# A nanobody against the strands and loops of a Rieske protein

The chemical problem at this site is to satisfy mixed surfaces with one small binder. The target, a Rieske (2Fe-2S) protein from the Terrabacteria group, offers strands with exposed backbone and charged side chains, next to loops where histidine, cysteine and methionine mingle with polar residues. Any polar group covered here gives up water and needs a partner in return.

Target sequence: MAEFITVAATSDVEEGAAKAFEVKGAEVAVARSGSALYAFSDICTHRHCNLSMGGEIDGTTIRCECHGSMFSMETGEVIEGPATEAIKTYGVREQDGQIQVEA

Starting nanobody sequence: QVQLQESGGGLVQPGGSLRLSCAASGSISGILTMGWYRQTPGNQRELVATIMDDGRTYYADSLKGRFTISRENAENTVYLQMNSLKPEDTAIYYCKYLVELSPDDDYTYWGQGTQVTVSS

The two are predicted to dock like this:
Amino acid sequence: MAEFITVAATSDVEEGAAKAFEVKGAEVAVARSGSALYAFSDICTHRHCNLSMGGEIDGTTIRCECHGSMFSMETGEVIEGPATEAIKTYGVREQDGQIQVEA
Amino acid sequence: QVQLQESGGGLVQPGGSLRLSCAASGSISGILTMGWYRQTPGNQRELVATIMDDGRTYYADSLKGRFTISRENAENTVYLQMNSLKPEDTAIYYCKYLVELSPDDDYTYWGQGTQVTVSS
């Protein structure tokens, strides 16, 4: 069953930045943009680069550093190739000074 | 059945160095990326460094300049050279291998962990 799992303190993920955590065996990125948090698979569906490592966040999108695939952090859908498959998204919240991922 | 095993951890003084290594037991093919996570008590594992199959490397910002990840593909081995160690680097370090089992079917293998303790 899904549950909220604490991954970091609120301050650990800064505006415009992302960090990755292991959550129930999955590599999950958590990003902050425009005071909102997003959680999604850290593994780009093109060639498996880690999105949190050098990914460019702009609004609600993240662009993979390796080959420039771009995804919606809200829905996981591909906005721009070469990737053709969406990334998984996760519920995320801030509660009691903690960032929590629903997995 | 593949198992990953880290080695090279231990107790070291601040400013010291350690080299972690990770090897797979058993036959493994299709390795896409290798990486290192670390875990402190009460926290989830956090990504430290990753190395791509084309040799590109990436690091968490807090470690910039102190750690170096490398891989030896002939032996399916990944290394983490840790220099200028600080007490805050104290953690259990886990290697991970992302593997393509078949098209559209990836799997992440995790190591069993090796303790790194930085204290005087």

Numbering is sequential along each chain and follows no antibody scheme. All structures and binding changes come from a computational model assessing predicted interfaces, and none is measured.

Initially, the binder's framework lies along the target's strands, with Arg45 and Leu47 pairing backbone to backbone with target Glu22 and Ala20. Its CDR1 and CDR3 loops converge on target His48, while CDR2 faces target Cys49, Asn50, Met53, Glu65 and Cys66. Each mutant is made from the best design so far and compared with it.

## The CDRs around the rim of the site

The first mutant modifies CDR3 through p.Asp104Trp, and its predicted affinity falls sharply. Binder Asp104 sits near target Glu85, so removing its charge might seem helpful. With tryptophan, however, the model finds no reliable binding arrangement, leaving no new contacts to interpret.

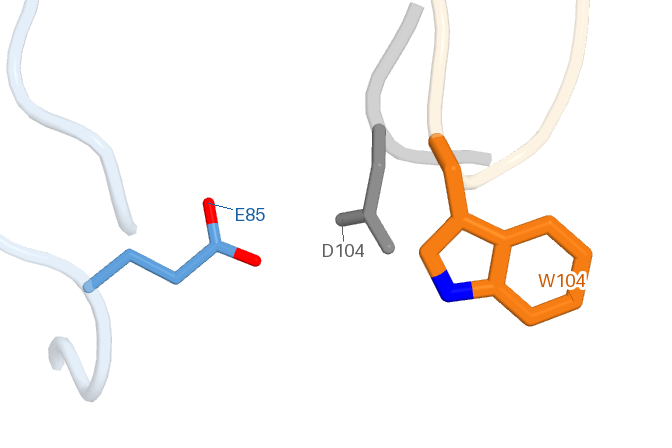
Binder p.Asp104Trp beside target Glu85, with the old side chain gray, the new one orange and target residues blue. Each close-up shows one of several predicted models, with close polar atoms joined by dashes; a bond that most other predictions lack is treated as absent in the text.

For the binder carrying p.Leu32Glu in CDR1 and p.Thr50Asn in CDR2, the modelled association is disfavored. Glu32 keeps leucine's packing on target His48 and adds a hydrogen bond. Binder Asn50 retains threonine's hydrogen bond to target Asn50 but loses the packing. Elsewhere, binder Glu100 reaches His48 and Tyr58 slips off target Glu65. Desolvating the added polar groups may cost too much, though neither substitution can be blamed alone.

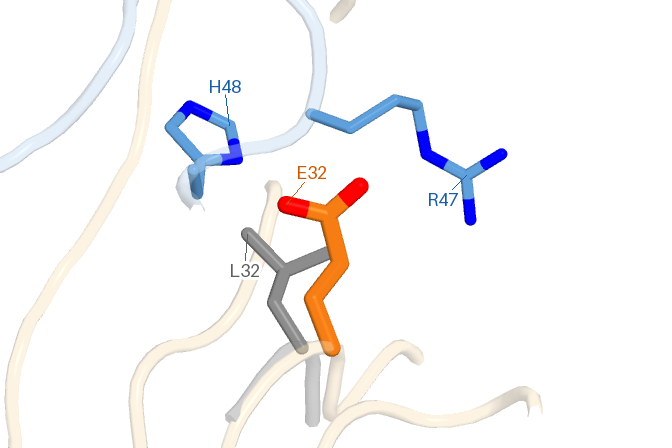
Binder p.Leu32Glu near target Arg47 and His48.

In CDR2, p.Arg56Val is predicted to leave binding about unchanged. Arginine donates a hydrogen bond to the backbone of target Cys66, whereas valine makes no lasting contact. That bond apparently adds little, perhaps because water serves equally well.

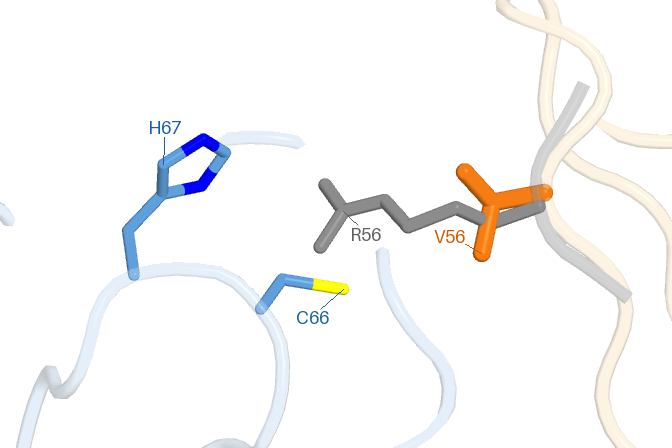
Binder p.Arg56Val near target Cys66 and His67.

The p.Thr108Asn mutant is expected to bind far more weakly. This CDR3 threonine only grazes target Glu27, yet asparagine leaves the complex without a dependable placement. So light a contact does not explain the loss; the β-branched side chain may help shape the loop.

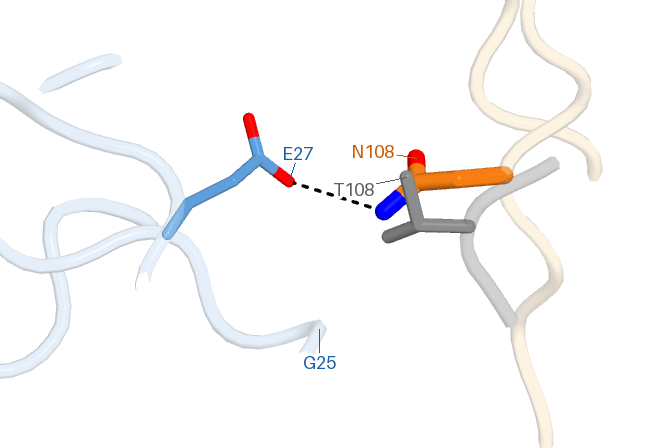
Binder p.Thr108Asn near target Gly25 and Glu27.

For p.Asp104Ala, the computed result is a large loss in binding. Alanine removes the like charge near target Glu85 without adding bulk, but again no convincing complex emerges. Since small and large replacements both fail, aspartate may be supporting the conformation of CDR3.

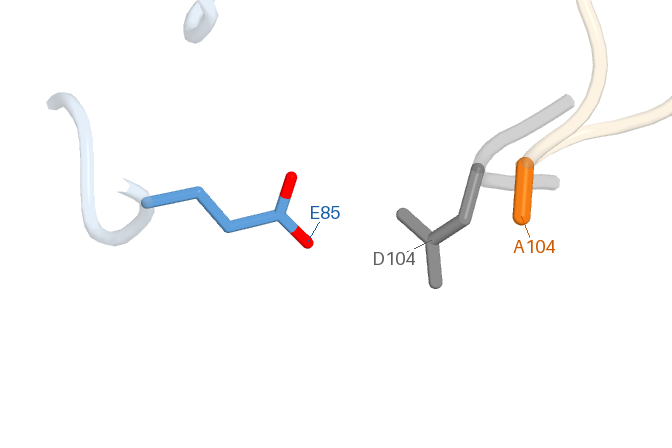
Binder p.Asp104Ala beside target Glu85.

## The target's His48 loop and its neighbors

With p.Leu32Ile and p.Thr33Lys together in CDR1, predicted affinity rises. Ile32 packs against target His48 as leucine did. Lys33 trades threonine's packing on that residue for hydrogen bonds to its backbone and to target Asn50, plus a salt bridge with target Glu27. Binder Tyr37 meanwhile loses its packing on target Phe21, Glu22 and Glu27. A flexible amine suits this cluster of acceptors, but the credit belongs to the pair, and both are carried forward.

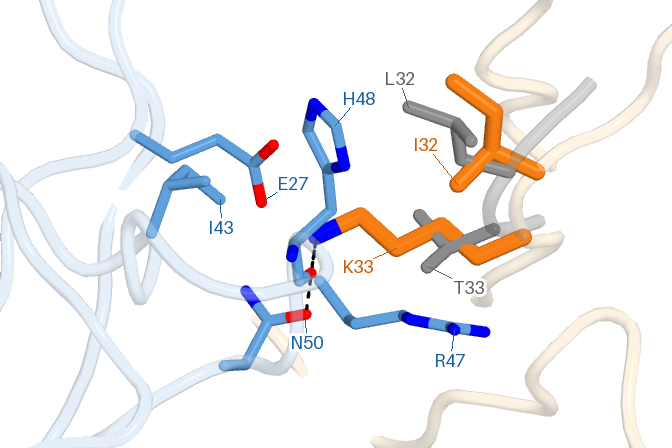
Binder p.Thr33Lys and p.Leu32Ile among target Glu27, Ile43, Arg47, His48 and Asn50.

For the binder carrying p.Met52Arg in CDR2, the modelled association is strongly disfavored. Arginine preserves methionine's packing on target Cys49 and adds hydrogen bonds to the backbone of target Arg47 and His48. Those bonds may not repay the cost of confining a charge where a neutral side chain sat.

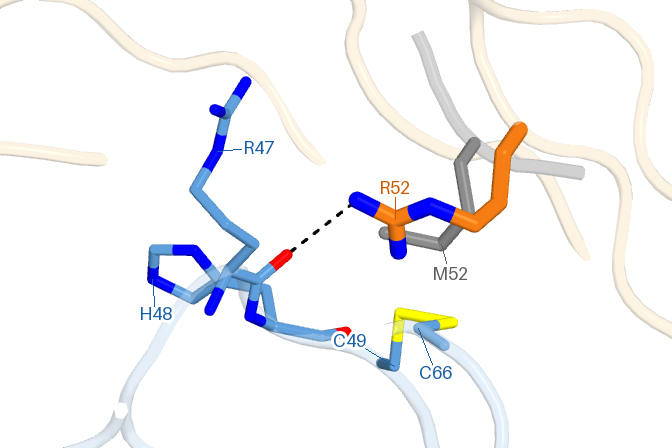
Binder p.Met52Arg near target Arg47, His48, Cys49 and Cys66.

The p.Lys33Trp substitution is predicted to make a much poorer binder. Lysine links CDR1 to target Glu27, His48 and Asn50, and with tryptophan the model cannot settle on a complex. A broad, uncharged ring probably fits badly in this polar space.

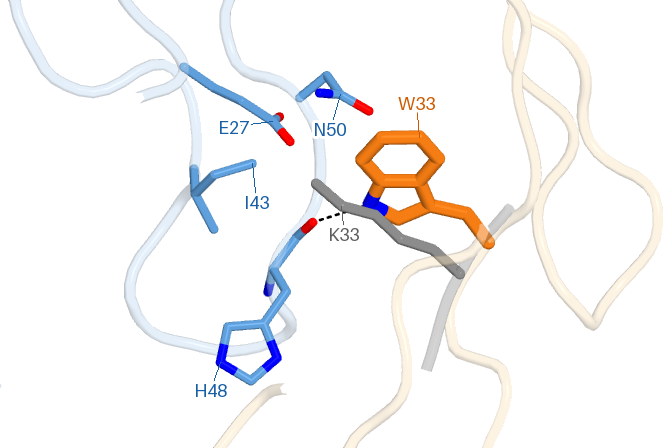
Binder p.Lys33Trp among target Glu27, Ile43, His48 and Asn50.

The p.Asp106Glu mutant is predicted to bind more strongly than the best design so far. Both acids hydrogen-bond to target His48 from CDR3, but glutamate also packs against it. The extra methylene seems to add contact while preserving the polar pairing, and Glu106 is kept.

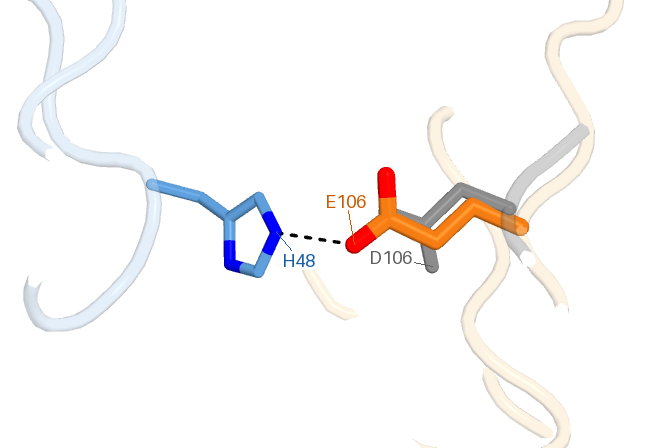
Binder p.Asp106Glu beside target His48.

For p.Gly30Asn in CDR1, computed binding shows a loss. Neither residue holds a contact with the target, so the interface offers no explanation. Glycine may allow a backbone conformation that the loop needs.

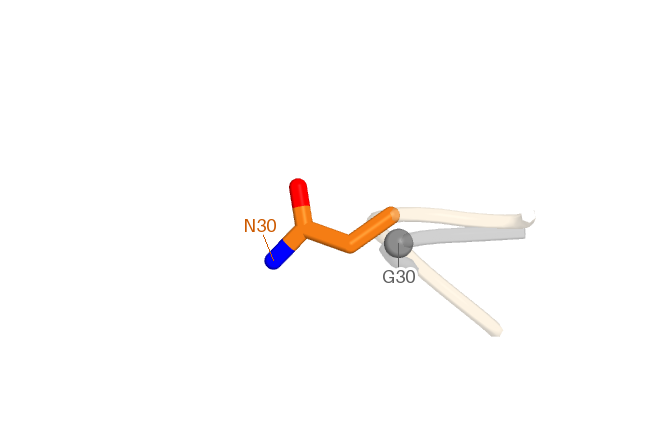
Binder p.Gly30Asn, with no target residue close enough to draw.

When CDR3 is modified through p.Leu98Ile, predicted affinity drops steeply. Leucine packs on target His48, but its isomer loses that contact, and a salt bridge between binder Lys96 and target Glu22 also disappears. Branching nearer the backbone probably compromises reach or loop geometry, even with hydrophobicity preserved.

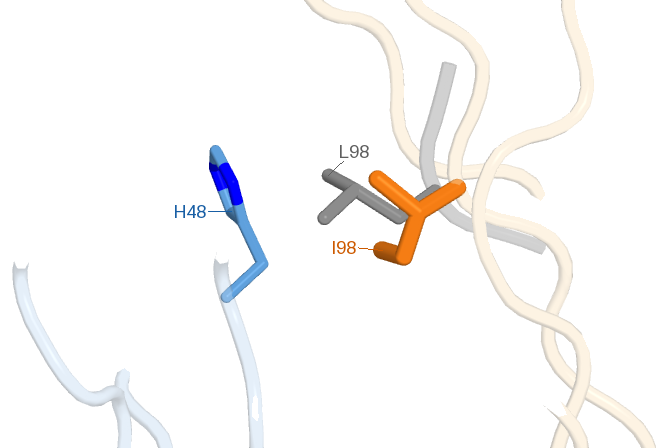
Binder p.Leu98Ile near target His48.

## The Met53–Cys66 patch and the adjoining His48 loop

With p.Tyr58Trp and p.Tyr59Phe in CDR2, the modelled association is less favorable. Trp58 keeps tyrosine's packing on target Met53, Glu65 and Cys66 and adds a hydrogen bond to Glu65. Position 59, which skimmed target Met53 and Gly54, now skims only Met53. The larger ring may crowd the patch, although the lost hydroxyl at 59 could also matter.

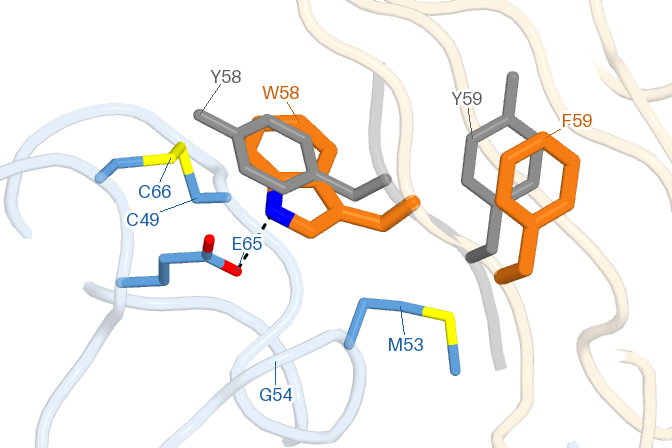
Binder p.Tyr58Trp and p.Tyr59Phe near target Cys49, Met53, Gly54, Glu65 and Cys66.

Together, p.Lys33Arg in CDR1 and p.Asp53Trp in CDR2 are predicted to leave a much poorer binder. In the current model, Lys33 bonds to target Asn50 and the His48 backbone, without its earlier salt bridge. Arginine keeps the backbone bond and bridges to target Glu27, but loses Asn50. Trp53 brushes target Arg47, where aspartate had no stable contact. Either the altered bonding or a poorly buried ring could be responsible.

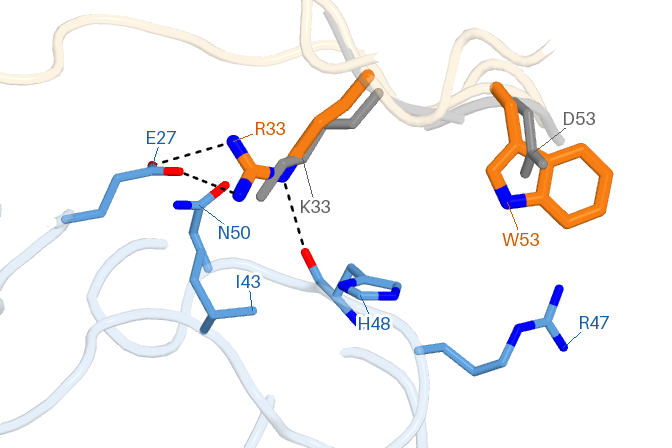
Binder p.Lys33Arg and p.Asp53Trp near target Glu27, Ile43, Arg47, His48 and Asn50.

The p.Tyr58Gly mutant is expected to bind far more strongly. Tyrosine's packing on target Met53, Glu65 and Cys66 gives way to a faint touch on Met53, so new contacts at this position cannot explain the gain. Removing the ring may relieve crowding or let CDR2 settle differently. Gly58 joins the best design so far.

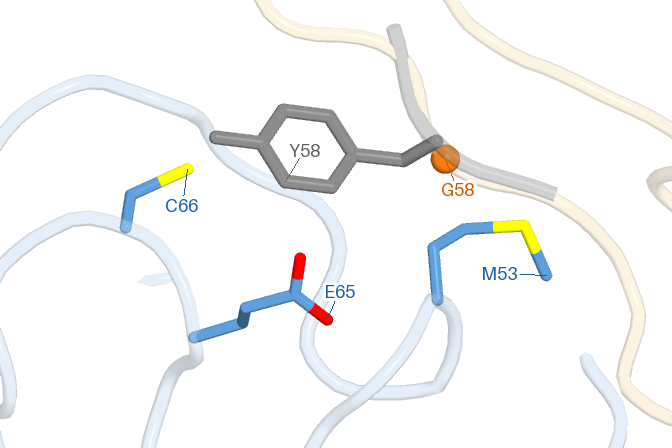
Binder p.Tyr58Gly facing target Met53, Glu65 and Cys66.

For p.Arg56Lys, computed binding is on par with the best design so far. Arginine now packs on target Cys66 as well as bonding to its backbone, and lysine retains just the packing. As with valine, the bond looks dispensable, though Arg56 stays.

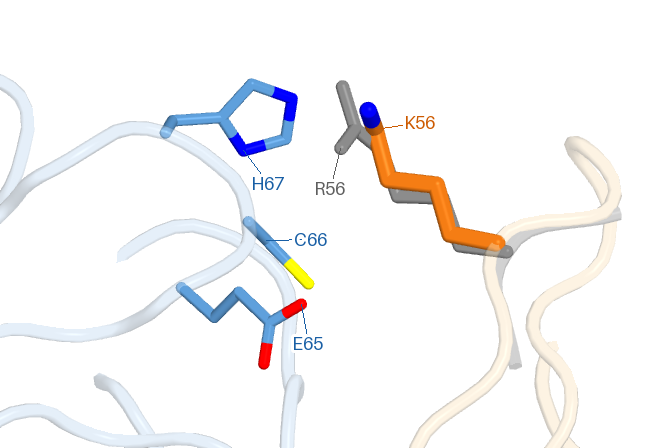
Binder p.Arg56Lys near target Glu65, Cys66 and His67.

Combining p.Ile32Tyr and p.Gly58Lys lowers predicted affinity greatly. Tyr32 extends isoleucine's packing on target His48 to Arg47 and hydrogen-bonds to the Arg47 backbone. Lys58 packs on target Met53, which glycine only grazed, and forms a salt bridge with target Glu65. However, binder Met52 comes off target Cys49. Added bulk may push the loops out of place, but the substitutions cannot be judged separately.

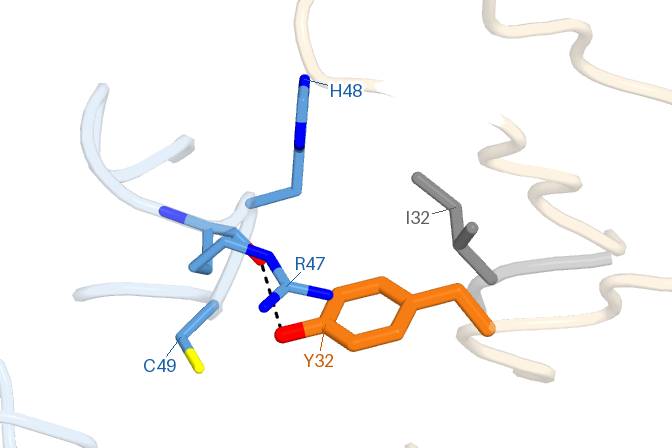
Binder p.Ile32Tyr near target Arg47, His48 and Cys49.

For the binder carrying p.Thr50Val, the modelled association is about as favorable as before. This CDR2 threonine now only brushes target Asn50 and Met53, and the similarly shaped valine packs on Met53. The hydroxyl seems unnecessary here, but the packing brings no clear benefit, so threonine remains.

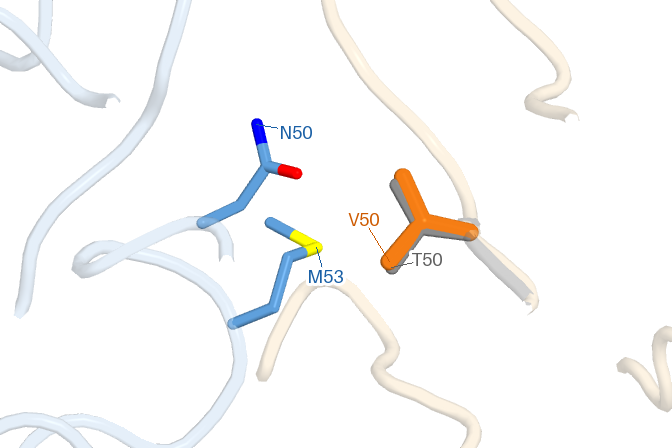
Binder p.Thr50Val near target Asn50 and Met53.

The p.Tyr59Glu substitution is predicted to leave binding essentially unchanged and is not adopted. Tyrosine's light contact with target Met53 and Gly54 shrinks to Met53, and binder Gln44 loses its packing on target Val7. Tolerance of such different chemistry suggests that position 59 is peripheral.

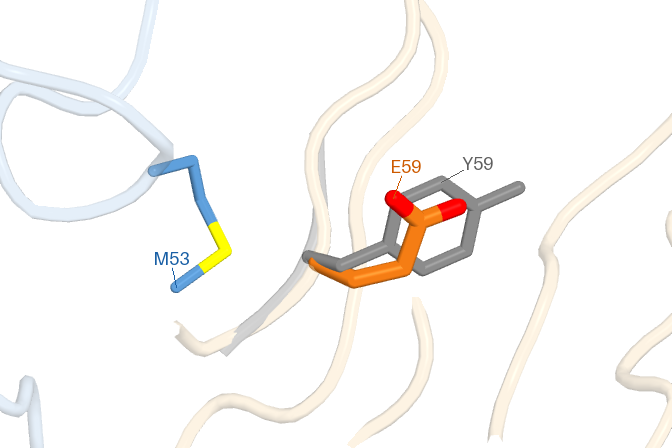
Binder p.Tyr59Glu near target Met53.

The p.Leu98Tyr mutant is expected to bind on par with the best design so far. Tyrosine keeps leucine's packing on target His48 and adds a hydrogen bond, while binder Ile32 loses its own packing there, so the changes may cancel. Unlike isoleucine, both residues are unbranched at the β-carbon and reach the histidine. Leu98 stays.

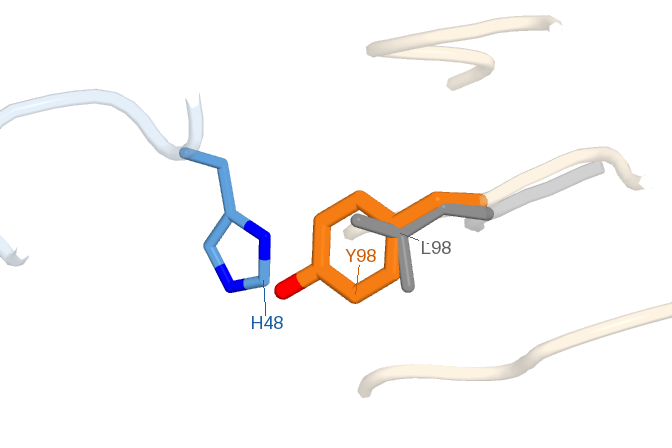
Binder p.Leu98Tyr beside target His48.

## The whole interface

The best design overall carries p.Leu32Ile, p.Thr33Lys, p.Tyr58Gly and p.Asp106Glu. It is predicted to bind far better than the starting nanobody, and its interface is modelled with confidence.

Final sequence: QVQLQESGGGLVQPGGSLRLSCAASGSISGIIKMGWYRQTPGNQRELVATIMDDGRTGYADSLKGRFTISRENAENTVYLQMNSLKPEDTAIYYCKYLVELSPDDEYTYWGQGTQVTVSS

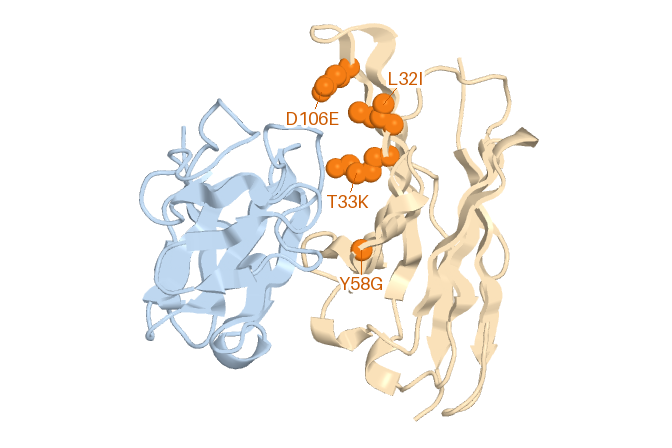
The final complex, with the target pale blue, the binder pale orange and side chains that differ from the start as orange spheres.

Along the target's strands, the favored model rests on framework and neighboring contacts that no mutant tests directly. Binder Arg45 and Leu47 pair with the backbone of target Glu22 and Ala20, and Glu46 forms a salt bridge with target Lys19. Binder Lys96 meets target Glu22 and Glu27, Tyr37 bonds to Glu27, and Gln44 and Trp110 add packing.

In the loops, the predictions favor surrounding target His48 with nonpolar side chains at binder positions 32, 52 and 98, with Met52 also covering target Cys49 and tyrosine tolerated at 98. They favor glutamate at 106 to pack on and bond to the histidine, and lysine at 33 to reach its backbone and target Asn50. Opposite target Met53, they prefer glycine at 58, while positions 50, 56 and 59 allow some latitude.

The predictions argue against tryptophan at 33, arginine at 52, isoleucine at 98 and bulk at 58. They also favor leaving binder Gly30, Asp104 and Thr108 alone, despite their scant contact with the target. Extra hydrogen bonds and salt bridges repeatedly appear in mutants predicted to bind more weakly, so a new polar contact is worth pursuing only where the side chain also fits.